# Design review: a nanobody against a cupin domain

The target was a cupin domain from Erysipelotrichales, possibly one domain of a larger protein.

Target sequence: MEYYYLDDAIYVDKKDGTKVHYFIFDEFEIHYNSIAPHTSQQWHFHSKIEEVIMVTKGSLTCYWVEDDIRKKKVLKEKEIIRVQQSVHTFANQSDQEVEFTVFRFVPNGINKHELIKNDKEVVENIKRGCENLW

The binder was a nanobody of 119 residues, which started as: QVQLVESGGGLVQPGGSLRLSCAASGSISRFNRFGWYRQAPGEQRESVASMYKTGKIVYADSVKGRFTISRDNAKNTVALQMNSLKPEDTAVYYCHALTGDEEGYGEYWGQGTQVTVSS

Structure prediction before any mutation:
Amino acid sequence: MEYYYLDDAIYVDKKDGTKVHYFIFDEFEIHYNSIAPHTSQQWHFHSKIEEVIMVTKGSLTCYWVEDDIRKKKVLKEKEIIRVQQSVHTFANQSDQEVEFTVFRFVPNGINKHELIKNDKEVVENIKRGCENLW
Amino acid sequence: QVQLVESGGGLVQPGGSLRLSCAASGSISRFNRFGWYRQAPGEQRESVASMYKTGKIVYADSVKGRFTISRDNAKNTVALQMNSLKPEDTAVYYCHALTGDEEGYGEYWGQGTQVTVSS
Repeated sequence: MEYYYLDDAIYVDKKDGTKVHYFIFDEFEIHYNSIAPHTSQQWHFHSKIEEVIMVTKGSLTCYWVEDDIRKKKVLKEKEIIRVQQSVHTFANQSDQEVEFTVFRFVPNGINKHELIKNDKEVVENIKRGCENLW
Repeated sequence: QVQLVESGGGLVQPGGSLRLSCAASGSISRFNRFGWYRQAPGEQRESVASMYKTGKIVYADSVKGRFTISRDNAKNTVALQMNSLKPEDTAVYYCHALTGDEEGYGEYWGQGTQVTVSS
């Protein structure tokens, strides 16, 4: 069992106004980000990674391009966007700081639903003699 | 740029001990995380031990109780004490560090030092 606090992350205050806390593991990364009011990131895309974002506080405006047409979605708290291979940028168009969690990983094209769904084994005997250790 | 240089690898019998050292060209106090990875022939590089700027230490399950990571701020080095060595510990061991910069995080690797555990 490993425990991580925000102070364990690599903190970077980027010049574009994005503040990032990096939690870096071998097979995936979790970033906890905030963007200052009226601030936009640069346009970019990913060719190999997956990036999934969930807003935790405030509103995040997501822009992407499809067939040379600019698209827009305002993502609110608890809402999720998966960027895929889109050309995209994120902006805070509000008067308050926005906070969001980023999940980054490299997919291998294998369906893992059954493995993830079924990978649980119940352990019965922990109740005996262990209650004061938790 | 940061340069990391490992030393202390070699050949040892099962049950023996080795101490690896990693020297950094810059102050190790600026690293957010530093530690050791290893890679056996035909295998992926795996984390062995990590020390965070906060003082948190994480070990791979396979080395817990046998390996100890430490740092020496006066010598500007990071060490890995490896006790009760097993043939399965045979690998190239790499010093590794992470630090932040204005564009994201920086990752630095040493050239590696061979550890061979053989009867």

The site on the target combined strand residues, including Ile10, Val12, Tyr22, Ile24 and Glu29, with an N-terminal stretch carrying Tyr4 and the helical pair Asp7 and Asp8. Target loops also supplied Lys15 and Asp26. Numbering is sequential along each chain and follows no antibody scheme, and all mutations were in the binder.

Every structure and every effect on binding described here was computed rather than measured.

## CDR3 and the target strands

Step 1, combining Gly100Ala, Glu102Trp and Tyr105Arg, gave lower predicted affinity than the starting design. In CDR3, Tyr105 had lain against target Ile10, Tyr22 and Ile24 and hydrogen-bonded to Glu29. Arginine formed a salt bridge with Glu29 but lost Ile10. Binder Trp102 touched target Lys15 without the former salt bridge, while Ala100 made only faint contact. Either loss could have mattered, but the mutations were not separated.

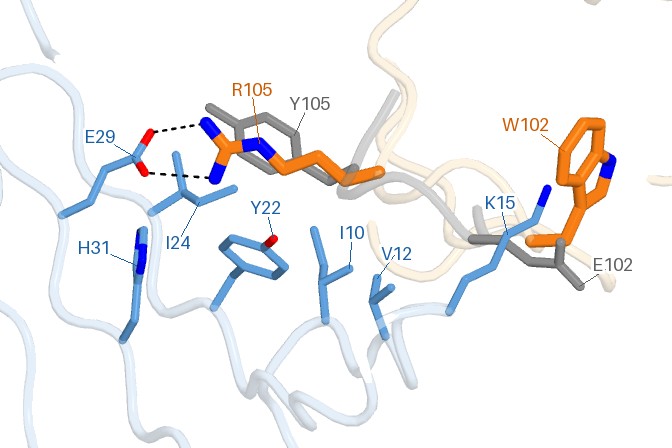
Tyr105Arg and Glu102Trp near target Ile10, Lys15, Tyr22, Ile24 and Glu29, with old side chains gray, new ones orange and target residues blue. Dashes in these pictures mark polar contacts in a single prediction; some don't hold up in repeat predictions, and the text doesn't count them.

## CDR1, CDR2 and the target's N-terminal stretch

In step 2, the Phe34Met variant was predicted to bind more tightly than the starting design, and it became the best design so far. Neither side chain at this CDR1 position made steady contact with the target, so the contacts did not explain the gain. A change in the nanobody's own packing was one possibility.

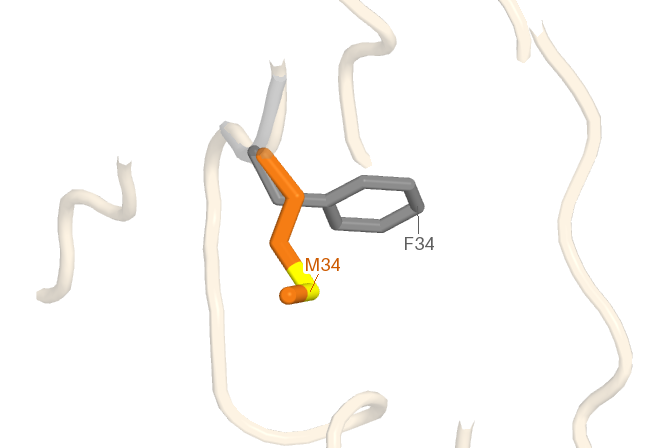
Phe34Met, with no target residue close enough to be drawn.

Step 3, with Lys56Tyr, Val58Trp and Gly104Trp, sent predicted affinity far down. In CDR2, Lys56 had hydrogen-bonded to the backbone of target Tyr3, rested on Tyr4 and formed a salt bridge with Asp8. Tyrosine kept only the Tyr4 contact. Binder Trp58 and Ser47 gained hydrogen bonds to target Glu2 and Asp26 respectively, and Trp104 remained peripheral. Losing the lysine's polar contacts was a plausible cause, though the added bulk could also have contributed.

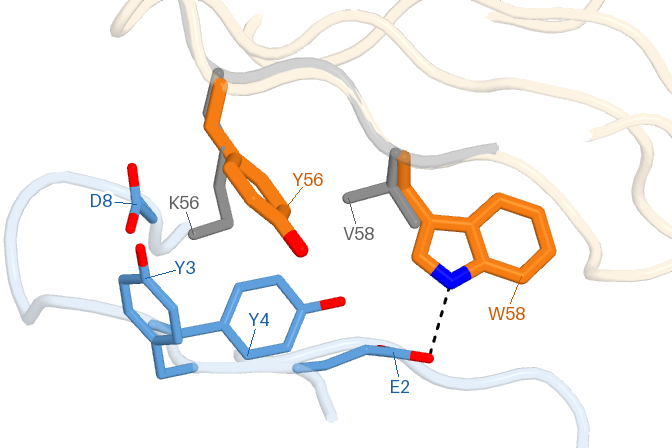
Lys56Tyr and Val58Trp beside target Glu2, Tyr3, Tyr4 and Asp8.

With Asn32Leu in step 4, predicted binding dropped sharply. Both side chains in CDR1 met target Ile10, but leucine could not reproduce the asparagine's hydrogen bond to the Ala9 backbone. Elsewhere, binder Thr54 lost its packing against target Asp7 and Asp8, and binder Glu102 traded its salt bridge with target Lys15 for a backbone hydrogen bond. These scattered changes suggested that the asparagine helped seat the whole nanobody.

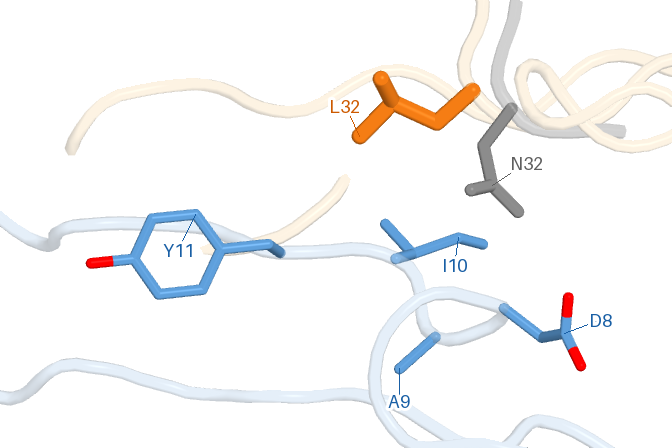
Asn32Leu beside target Asp8, Ala9, Ile10 and Tyr11.

## The rim and center of the interface

Step 5, Glu102Asp, gave predicted affinity similar to that of the best design so far and was not kept. The shorter CDR3 side chain lost the salt bridge to target Lys15 and only grazed Val12, Lys14 and Lys15. That bridge therefore seemed to contribute little, as is common for charge pairs exposed to water.

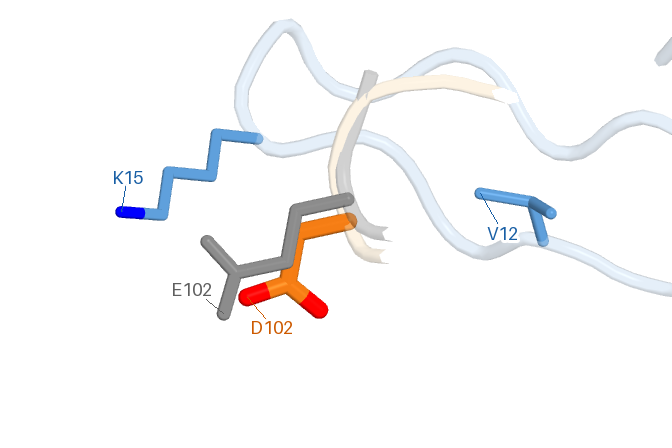
Glu102Asp near target Val12 and Lys15.

In step 6, the variant with Tyr52Asn, Leu98Asn and Tyr105Arg was predicted to bind far less tightly. Binder Tyr52 had contacted target Tyr4 and Asp8, while Leu98 and Tyr105 together covered target Ile10 and Ile24. The variant could not be placed reliably, so its contacts were unknown. Removing so much nonpolar surface probably hurt, but no single mutation could be blamed.

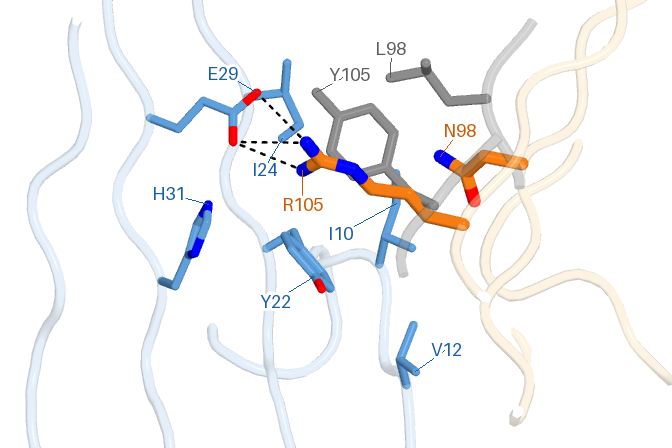
Tyr105Arg and Leu98Asn with target Ile10, Tyr22, Ile24 and Glu29.

## CDR2 against target Tyr4 and the acidic helix

Step 7, Thr54Ile, moved predicted affinity down. Isoleucine still sat against target Asp7 and Asp8, but it lacked the hydroxyl with which threonine had hydrogen-bonded to Asp8. The likely cost was a nonpolar group covering carboxylates without offering them a partner.

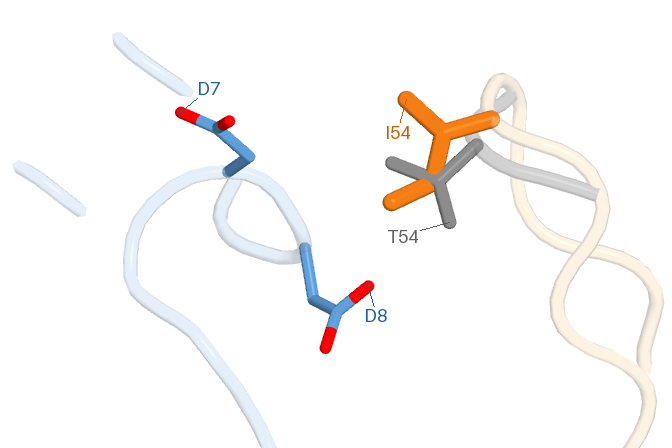
Thr54Ile beside target Asp7 and Asp8.

Given Tyr52Trp in step 8, modelled binding fell. Tryptophan touched target Tyr4 and Asp8 just as tyrosine had, so the contacts left the loss unexplained. The larger ring may simply have fitted the space less well.

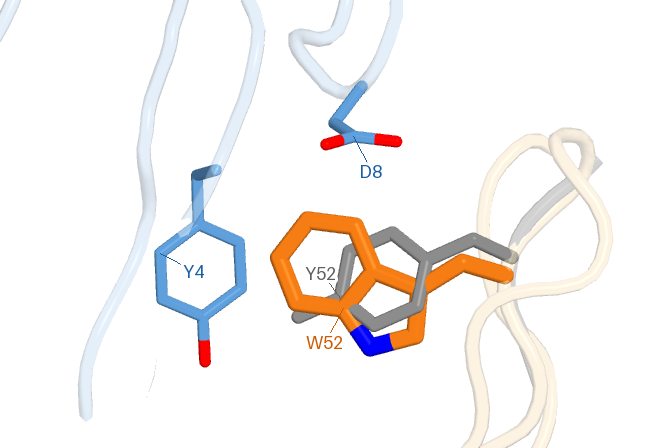
Tyr52Trp beside target Tyr4 and Asp8.

Step 9, Tyr52Asp, gave far lower predicted affinity. No dependable bound arrangement emerged to compare with the tyrosine's packing against target Tyr4 and Asp8. Aspartate removed the ring and introduced a negative charge where the binder had faced an acidic helix, and both changes were plausible penalties.

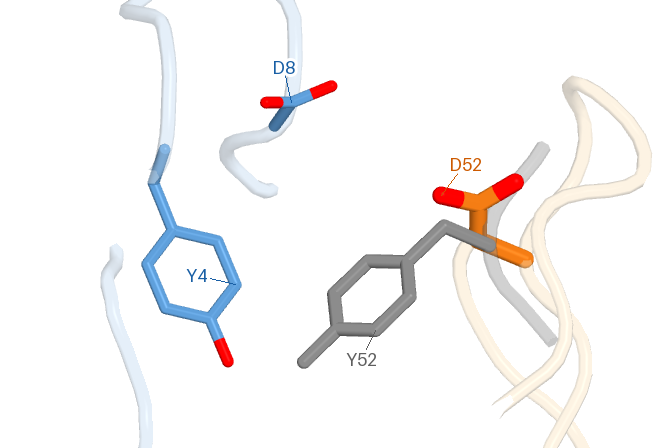
Tyr52Asp with target Tyr4 and Asp8.

In step 10, the variant carrying Tyr52Asn, Lys56Gln and Leu98Ile was expected to bind much more weakly than the best design so far. Its position on the target was uncertain. The mutations took away both a ring and a positive charge beside target Tyr4 and Asp8, and changed the branching of the side chain over Ile10 and Ile24. Their shares in the loss could not be told apart.

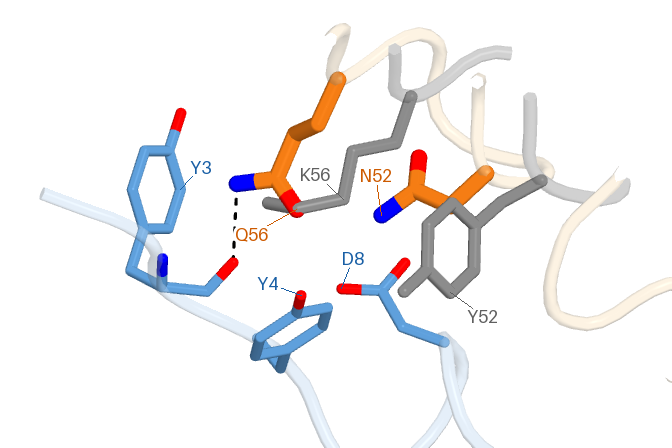
Lys56Gln and Tyr52Asn with target Tyr3, Tyr4 and Asp8.

## Loop contacts around target Ile24 and Tyr4

Step 11, with Arg33Tyr, Glu103Arg and Gly104Leu, took predicted affinity far down. In CDR1, Arg33 had hydrogen-bonded to the backbone of target Ile24, whereas the two CDR3 residues had only brushed target Val12, Lys14 and Tyr22. The variant yielded no trustworthy complex. Arg33 had the clearest contact to lose, although charge reversal or added bulk in CDR3 might also have mattered.

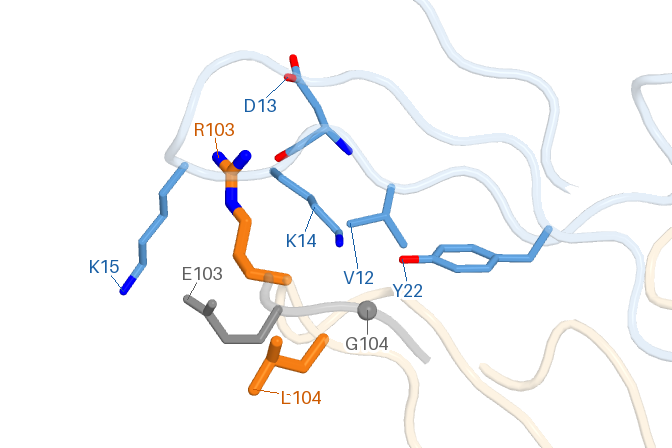
Glu103Arg and Gly104Leu, laid onto the earlier design's pose, near target Val12, Lys14, Lys15 and Tyr22.

With Lys56Arg in step 12, predicted binding dropped. Arginine preserved the hydrogen bond to the target Tyr3 backbone, the packing against Tyr4 and Asp8, and the salt bridge to Asp8. The contacts offered no explanation, but positive charge alone was evidently insufficient at this position.

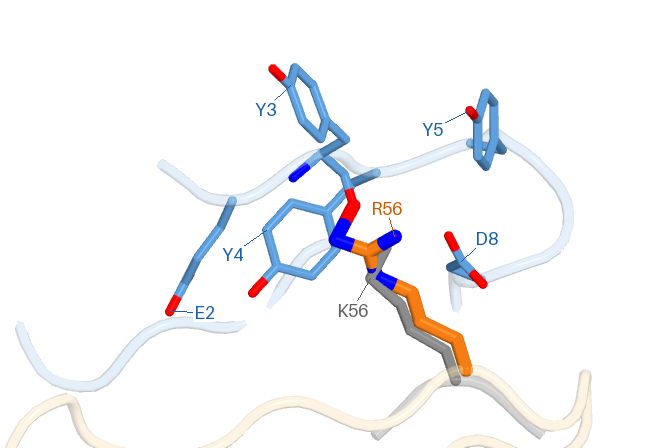
Lys56Arg beside target Tyr3, Tyr4 and Asp8.

Step 13, Tyr52Val, gave lower computed affinity. Valine retained contact with target Asp8 but no longer reached Tyr4. Since tryptophan had reached Tyr4 and also fared worse, the position appeared to favor tyrosine's particular shape or hydroxyl over general bulk or hydrophobicity.

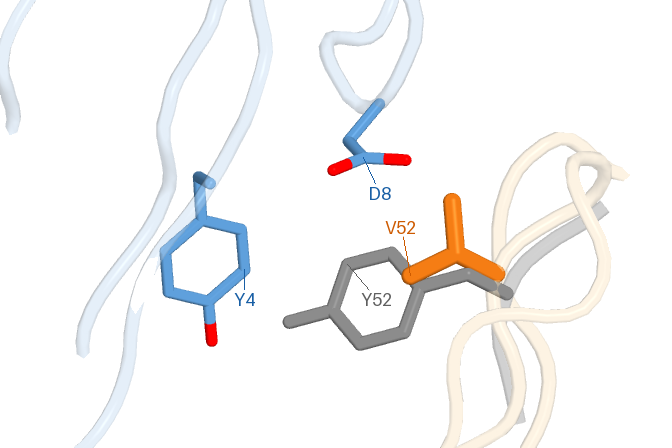
Tyr52Val beside target Tyr4 and Asp8.

In step 14, the variant with Arg33Tyr alone was predicted to bind far less tightly. Tyrosine lost the hydrogen bond to the target Ile24 backbone and found no stable replacement. The bond from binder Asn32 to target Ala9 also disappeared, as did the salt bridge from binder Lys56 to target Asp8. Arg33 thus seemed to support contacts beyond its own, and its replacement could have sufficed for the loss in step 11.

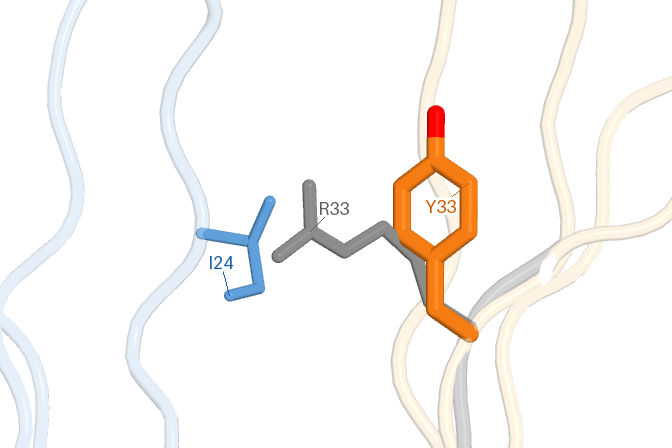
Arg33Tyr beside target Ile24.

## CDR3 over target Ile10

Step 15, Gly100Ala, moved predicted affinity up, and the mutation joined Phe34Met in the best design so far. Glycine had lightly touched target Ile10 and Val12, and alanine extended this to Tyr11. Meanwhile binder Lys56 lost its salt bridge to target Asp8, and Glu102 its packing against target Lys15. These changes hardly accounted for a gain, though alanine may have stiffened the loop in a useful conformation. The result also pointed to the other two mutations as the source of the loss in step 1.

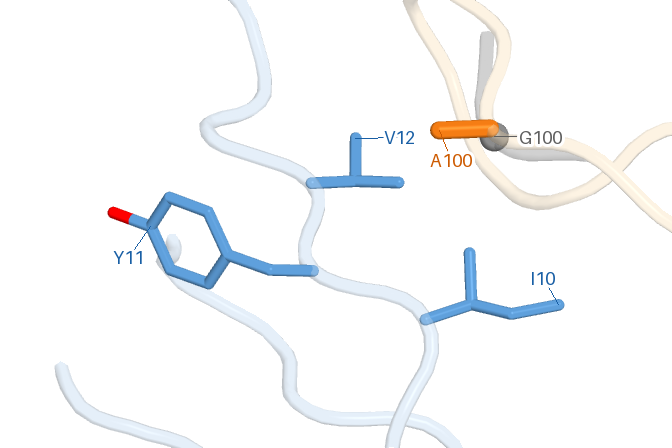
Gly100Ala near target Ile10, Tyr11 and Val12.

Given Leu98Arg in step 16, modelled binding weakened. Arginine still lay against target Ile10 and Ile24, and binder Lys56 regained its salt bridge. However, binder Arg33 and the framework residue Tyr37 lost their hydrogen bonds to target Ile24 and Asp26 respectively. A long, charged side chain probably suited this hydrophobic patch poorly and disturbed its neighbors.

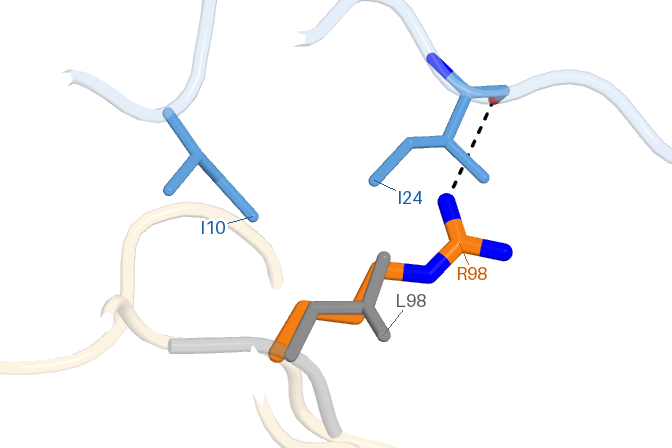
Leu98Arg beside target Ile10 and Ile24.

## The loop edges and CDR1

Step 17, combining Ile57Leu, Val58Thr and Asp101Glu, gave higher predicted affinity, and all three were carried forward. In CDR2, position 57 still had no lasting target contact, and position 58 still skimmed target Glu2 and Tyr4. In CDR3, position 101 kept its faint contact with target Val12. The contacts did not explain the improvement, and none of the mutations could be credited individually.

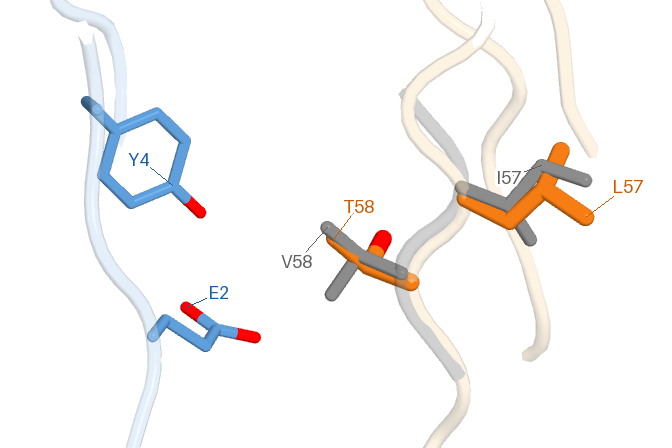
Val58Thr and Ile57Leu near target Glu2 and Tyr4.

In step 18, the Asn32Phe variant was predicted to bind less tightly than the best design so far. Phenylalanine kept the contact with target Ile10 but gave up the hydrogen bond to the Ala9 backbone. Leucine had done the same, which supported the inference that this position needed its polar amide more than extra hydrophobic surface.

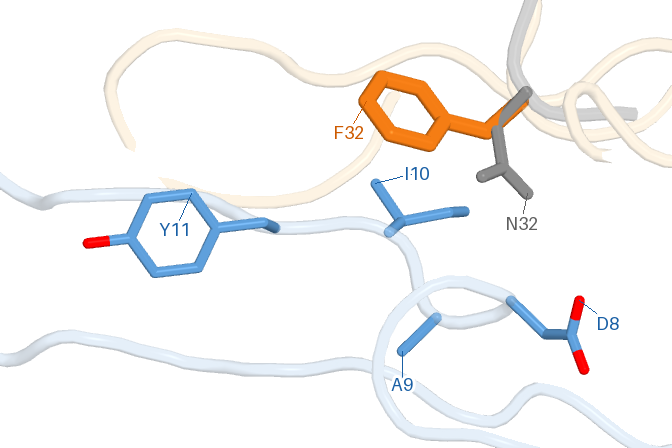
Asn32Phe beside target Asp8, Ala9, Ile10 and Tyr11.

## The whole interface

The best design overall came from step 17 and carried Phe34Met, Ile57Leu, Val58Thr, Gly100Ala and Asp101Glu. Its predicted binding was far better than that of the starting design, and its interface was modelled with confidence.

Final sequence: QVQLVESGGGLVQPGGSLRLSCAASGSISRFNRMGWYRQAPGEQRESVASMYKTGKLTYADSVKGRFTISRDNAKNTVALQMNSLKPEDTAVYYCHALTAEEEGYGEYWGQGTQVTVSS

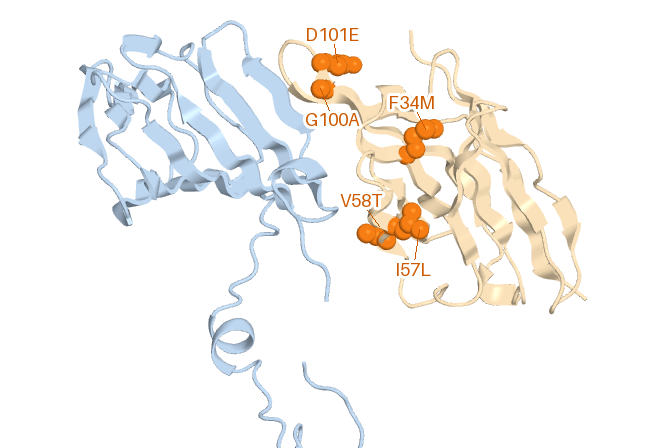
The final complex, with the target pale blue, the binder pale orange and side chains that differ from the start as orange spheres.

The predictions favored a hydrophobic center surrounded by specific hydrogen bonds. Binder Leu98 and Tyr105 covered target Ile10 and Ile24, with Tyr105 also bonding to Glu29, although that tyrosine was never mutated alone. Binder Asn32, Arg33 and Lys56 bonded to the target backbone at Ala9, Ile24 and Tyr3. Binder Tyr52 supplied a ring against target Tyr4, and Thr54 a hydroxyl for Asp8. In the final model, binder Tyr37 and Glu103 also bonded to target Asp26 and the Lys15 backbone. The salt bridges to target Asp8 and Lys15 appeared dispensable.

The predictions disfavored nonpolar replacements at binder positions 32 and 54, tyrosine at 33, arginine at 56 or 98, and every substitute tried for Tyr52, with aspartate the worst single change there. They favored keeping these contact residues and making modest mutations at positions with little or no direct contact with the target.